Biochemist: A methionine in one of the target's loops lies among several contacting antibody side chains. The protein is a DUF4189 domain-containing protein from Bradyrhizobium sp., possibly just one domain of it.

The target sequence: MKRIFAIAVLALFGSNGAFAKEITVKSWCPMTKASGIGKGATLEVARELAIKKCLANGGLSSCCPKFTRQI

The starting antibody Fv: VH: QVQLVQSGAEVKKPGASVKVSCKASGYTFTDDDMNWVRQAPGQGLEWIGVIVPLLGTTWLDQKFKDRVTITVDKSTSTAYMELSSLRSEDTAVYYCARQDLEHDVFDYWGQGTLVTVSS VL: EIVLTQSPATLSLSPGERATLSCRASESLLFEGIIFLNWFQQKPGQPPKLLIHAASTLASGVPSRFSGSGSGTDFTLTISSLEPEDFAVYFCQQSLIVPFTFGGGTKVEIK

Structural biologist: Every structure and binding effect here is computed, and none is measured. Numbering runs sequentially along each chain, not by an antibody scheme. Antibody residues are marked heavy or light, and the others belong to the target. Each trial is compared with the baseline, the best design so far.

Biochemist: What happens on changing light leucine 96 to proline?

Structural biologist: It is predicted to be severely damaging. This CDR-L3 leucine only grazes Pro30 and Met31, yet the variant has no reliable bound arrangement. Proline restricts the backbone and lacks an amide hydrogen, so it may distort the loop.

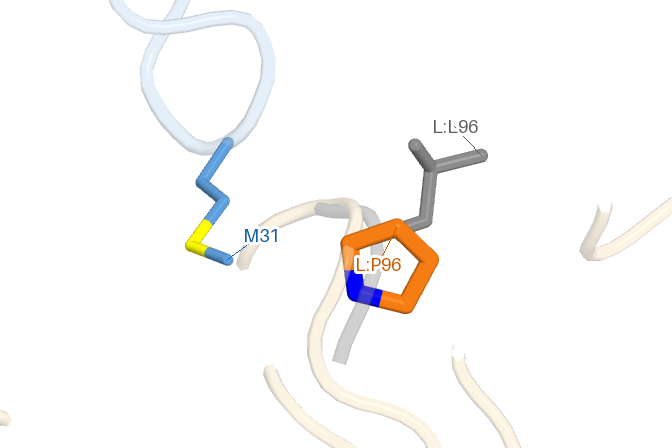
Light leucine 96 to proline near target Met31, with the old side chain gray, the new one orange and the target blue. The close-ups each come from a single predicted structure, whose polar contacts are dashed; the text goes by what most predictions agree on, which may be fewer bonds.

Biochemist: And light valine 98 to isoleucine?

Structural biologist: That change is predicted to be advantageous, and it enters the baseline. Both residues rest against Thr32 from CDR-L3 and form a backbone-to-backbone hydrogen bond with Met31. Heavy Trp59 now also packs against Gly58. Isoleucine keeps valine's branching beside the backbone and adds a carbon, which may tighten the local fit.

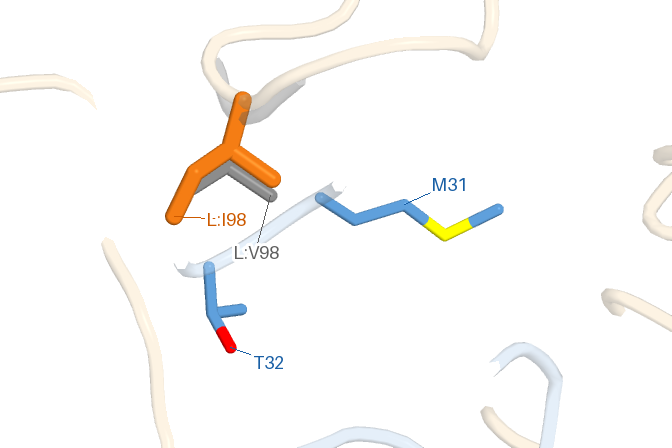
Light valine 98 to isoleucine, with target Met31 and Thr32.

Biochemist: What about light serine 95 to asparagine?

Structural biologist: It is predicted to be tolerated, with no real gain, so the serine stays. Either small polar residue at this CDR-L3 position makes only glancing contact with Met31.

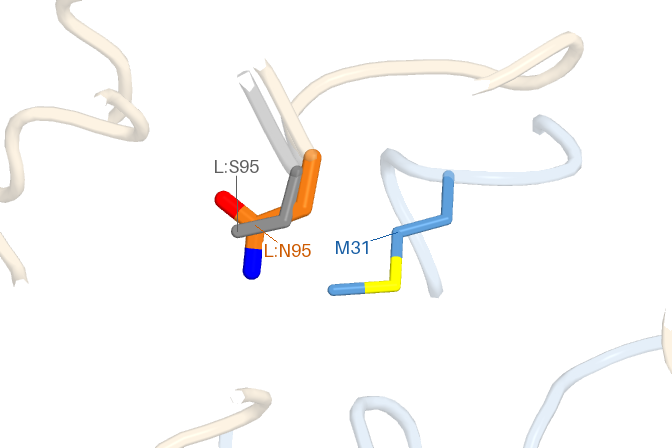
Light serine 95 to asparagine beside target Met31.

Biochemist: Suppose we change light serine 95 to aspartate.

Structural biologist: The prediction is neutral, and the baseline stands. Aspartate brings a negative charge but remains at the fringe of Met31, with no new target partner.

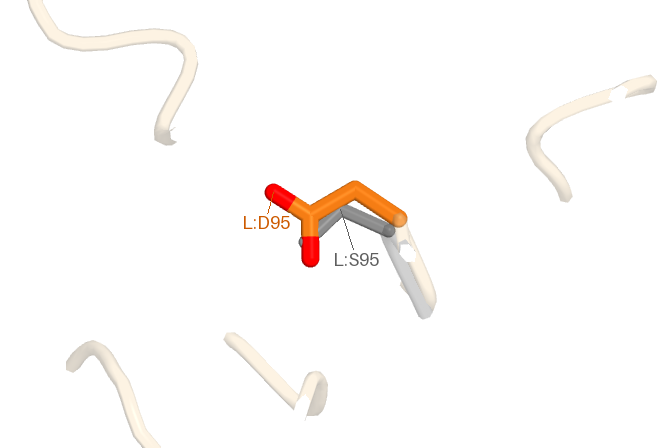
Light serine 95 to aspartate, with no target residue close enough to be drawn.

Biochemist: How does heavy leucine 55 to isoleucine fare?

Structural biologist: This is predicted to be tolerated, without improvement, and we keep leucine. From CDR-H2, both isomers lean on the target's own Leu55, in a helix, so either hydrophobic shape seems adequate. Elsewhere, light Glu32 loses its packing against Trp28 at no evident cost.

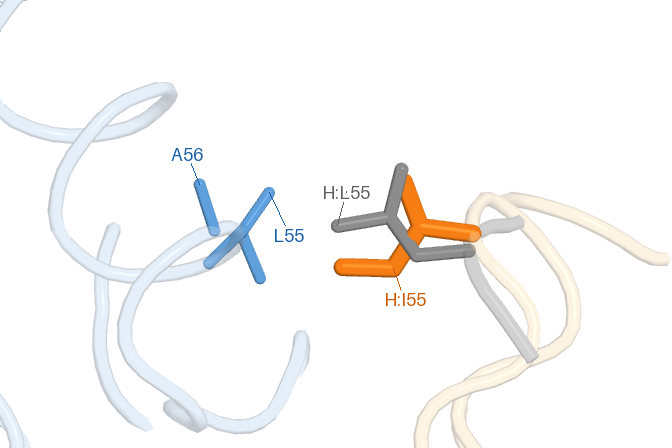
Heavy leucine 55 to isoleucine, with target Leu55 and Ala56.

Biochemist: And light phenylalanine 100 to leucine?

Structural biologist: That is predicted to be very damaging. The CDR-L3 ring packs against Met31, which leucine hardly reaches. Heavy Asp104 loses its Met31 contact and its salt bridge to Lys66, and heavy Trp59 leaves Gly58. New contacts form, from light Ile98 to Met31, light Phe36 to Lys66 and heavy Leu101 to Ser61, but do not compensate. Aromatic rings pair well with methionine sulfur, and this one may steady its neighbours too.

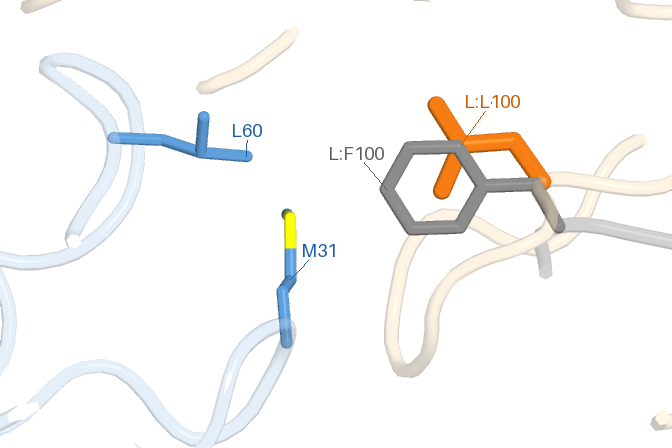
Light phenylalanine 100 to leucine, with target Met31 and Leu60.

Biochemist: What does heavy aspartate 33 to threonine do?

Structural biologist: It is predicted to be badly damaging, leaving no dependable model of the complex. The CDR-H1 aspartate sits against Leu60 and Ser61 and hydrogen-bonds to the side chains and backbones of Ser61 and Ser62. Threonine's lone hydroxyl probably cannot replace a carboxylate that accepts several bonds at once.

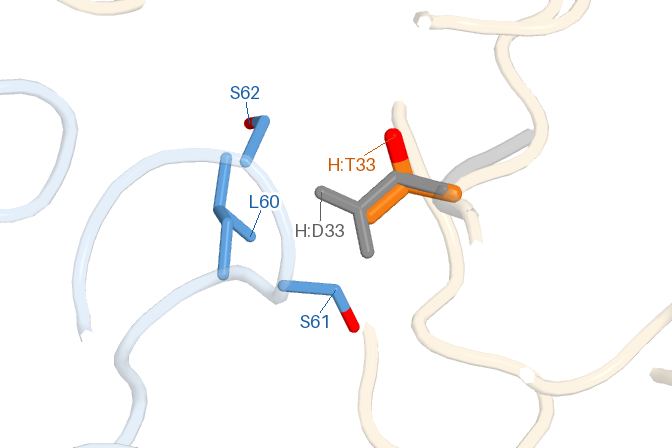
Heavy aspartate 33 to threonine, laid onto the earlier design's pose, with target Leu60, Ser61 and Ser62.

Biochemist: Take light isoleucine 98 to methionine.

Structural biologist: The change is predicted to be strongly damaging. Isoleucine provides the backbone bond to Met31 and the packing on Thr32, while the variant cannot be placed with confidence. Since valine also serves here, I infer that a compact, branched side chain fits better than a long, flexible one.

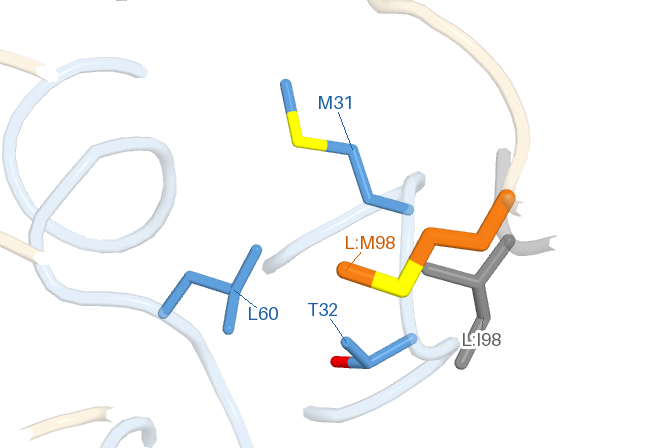
Light isoleucine 98 to methionine, with target Met31, Thr32 and Leu60.

Biochemist: What of light phenylalanine 100 to asparagine?

Structural biologist: That is predicted to be highly damaging. The ring against Met31 is gone, and no trustworthy complex emerges. A small polar amide is presumably a poor partner for a greasy methionine.

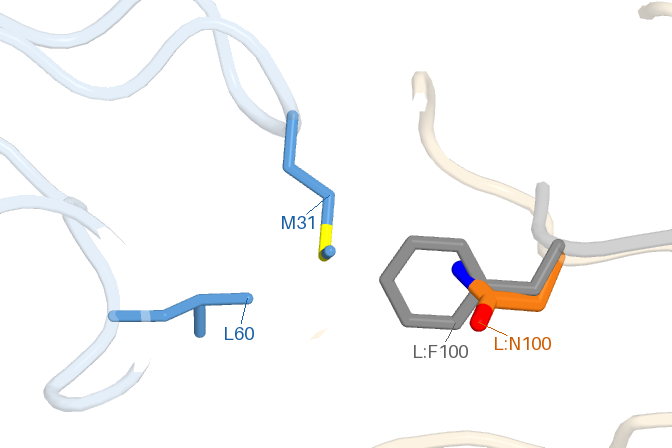
Light phenylalanine 100 to asparagine, with target Met31 and Leu60.

Biochemist: And heavy valine 50 to serine?

Structural biologist: This is predicted to be severely damaging. In the starting design, this CDR-H2 valine meets Leu60, whereas with serine the binding arrangement is uncertain. A smaller, polar residue may weaken that hydrophobic patch or the support for nearby antibody side chains.

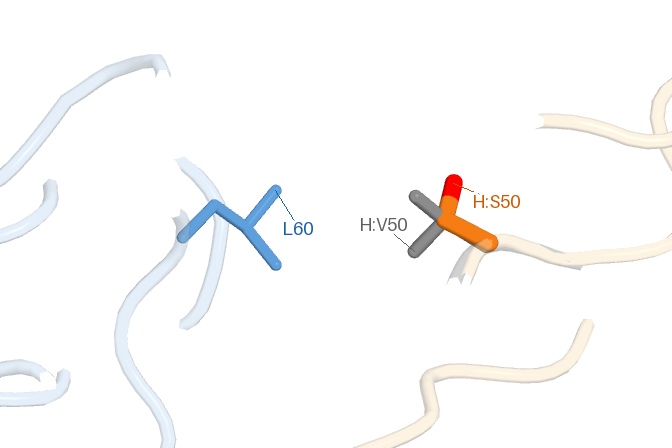
Heavy valine 50 to serine, laid onto the earlier design's pose, with target Leu60.

Biochemist: How about heavy aspartate 33 to leucine?

Structural biologist: It is predicted to be very damaging, with no credible docking. Leucine resembles aspartate in shape, but its side chain cannot hydrogen-bond to Ser61 or Ser62. Together with threonine, this suggests that the carboxylate itself matters. The baseline still differs from the start only by light Ile98.

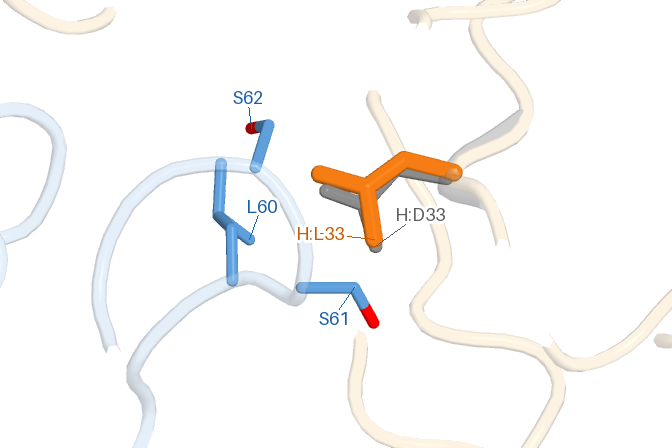
Heavy aspartate 33 to leucine, laid onto the earlier design's pose, with target Leu60, Ser61 and Ser62.

Biochemist: What happens with heavy aspartate 104 to methionine?

Structural biologist: It is predicted to be highly advantageous, and it joins the baseline. The CDR-H3 aspartate touches Met31 and Lys66 and forms a salt bridge with that lysine. Methionine gives up the bridge, keeps both packing contacts and adds Ser62 and Phe67. Met31, Phe67 and the lysine's carbon chain make a largely nonpolar surface, and covering it is probably worth more than burying a charge there.

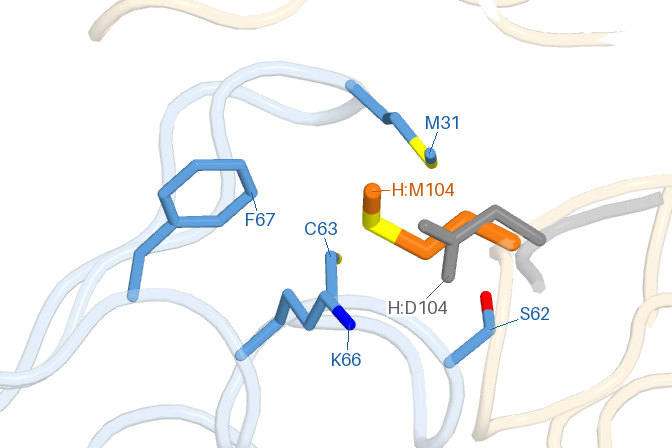
Heavy aspartate 104 to methionine, with target Met31, Ser62, Cys63, Lys66 and Phe67.

Biochemist: And light phenylalanine 100 to tryptophan?

Structural biologist: That is predicted to be damaging, though less so than leucine or asparagine in their trials, and phenylalanine stays. The larger ring keeps Met31 and reaches Leu60, but a backbone hydrogen bond that the baseline has between light Leu96 and Met31 disappears. The extra bulk may push CDR-L3 out of position.

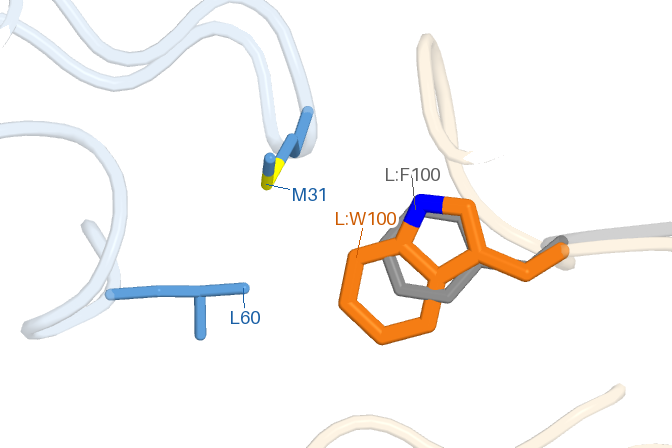
Light phenylalanine 100 to tryptophan, with target Met31 and Leu60.

Biochemist: What about light isoleucine 97 to valine?

Structural biologist: It is predicted to be tolerated but no better, so it is not kept. In CDR-L3, isoleucine now packs against Lys33, while the shorter valine just brushes Pro30, Met31 and Lys33. Light Leu96 gains packing on Pro30 and light Ile98 on Thr32, but light Glu32 loses its salt bridge to Arg69. These shifts may roughly cancel.

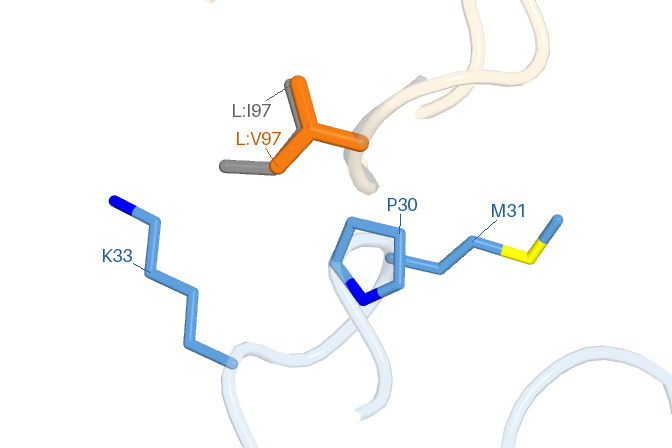
Light isoleucine 97 to valine, with target Pro30, Met31 and Lys33.

Biochemist: How does light serine 95 to asparagine fare on the present baseline?

Structural biologist: Here it is predicted to be advantageous, and it is kept. Both residues still only skim Met31, so the contacts do not explain the gain. Heavy Met104 is the only sequence difference from the earlier, neutral trial, so the effect may depend on that background.

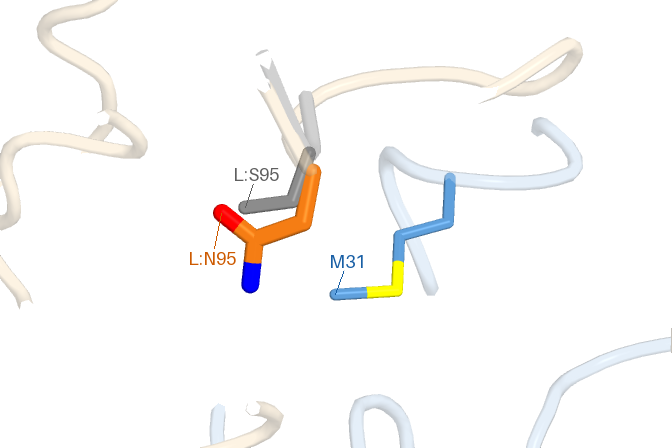
Light serine 95 to asparagine in the heavy Met104 background, with target Met31.

Biochemist: Which design comes out best overall?

Structural biologist: The one combining light Ile98, heavy Met104 and light Asn95. It is predicted to bind far better than the start, with a confidently modelled interface.

Its sequence: VH: QVQLVQSGAEVKKPGASVKVSCKASGYTFTDDDMNWVRQAPGQGLEWIGVIVPLLGTTWLDQKFKDRVTITVDKSTSTAYMELSSLRSEDTAVYYCARQDLEHMVFDYWGQGTLVTVSS VL: EIVLTQSPATLSLSPGERATLSCRASESLLFEGIIFLNWFQQKPGQPPKLLIHAASTLASGVPSRFSGSGSGTDFTLTISSLEPEDFAVYFCQQNLIIPFTFGGGTKVEIK

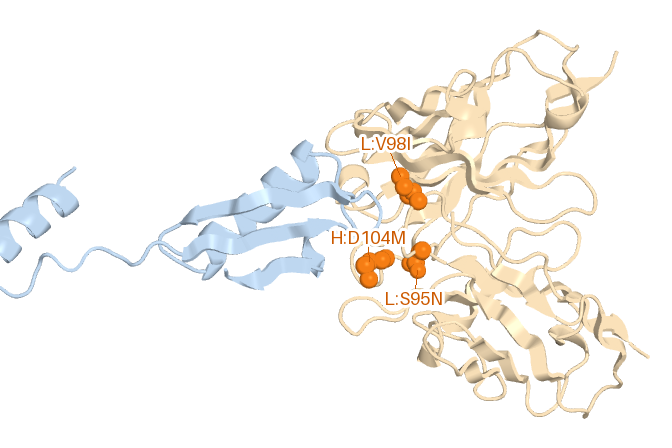
The whole final complex, with the target pale blue, the antibody pale orange and side chains that differ from the start as orange spheres.

Biochemist: So what does this target want from a binder?

Structural biologist: The predictions favor a nonpolar enclosure around Met31 and Phe67, with phenylalanine at light 100 and methionine at heavy 104. Light Phe31 and Phe36 contribute too, though neither is varied here. Light 96 and 98 bond to Met31's backbone, with branched isoleucine preferred at 98. The loop at Ser61 and Ser62 calls for the carboxylate of heavy Asp33. Valine is favored over serine at heavy 50, although it no longer packs on Leu60 in the final model.

Heavy 55 and light 97 accept a similar hydrophobic residue, and asparagine at light 95 helps only in the later background. The predictions argue against proline at light 96, methionine at light 98, a smaller or larger residue at light 100, replacing heavy Asp33, and keeping aspartate at heavy 104 merely for its salt bridge.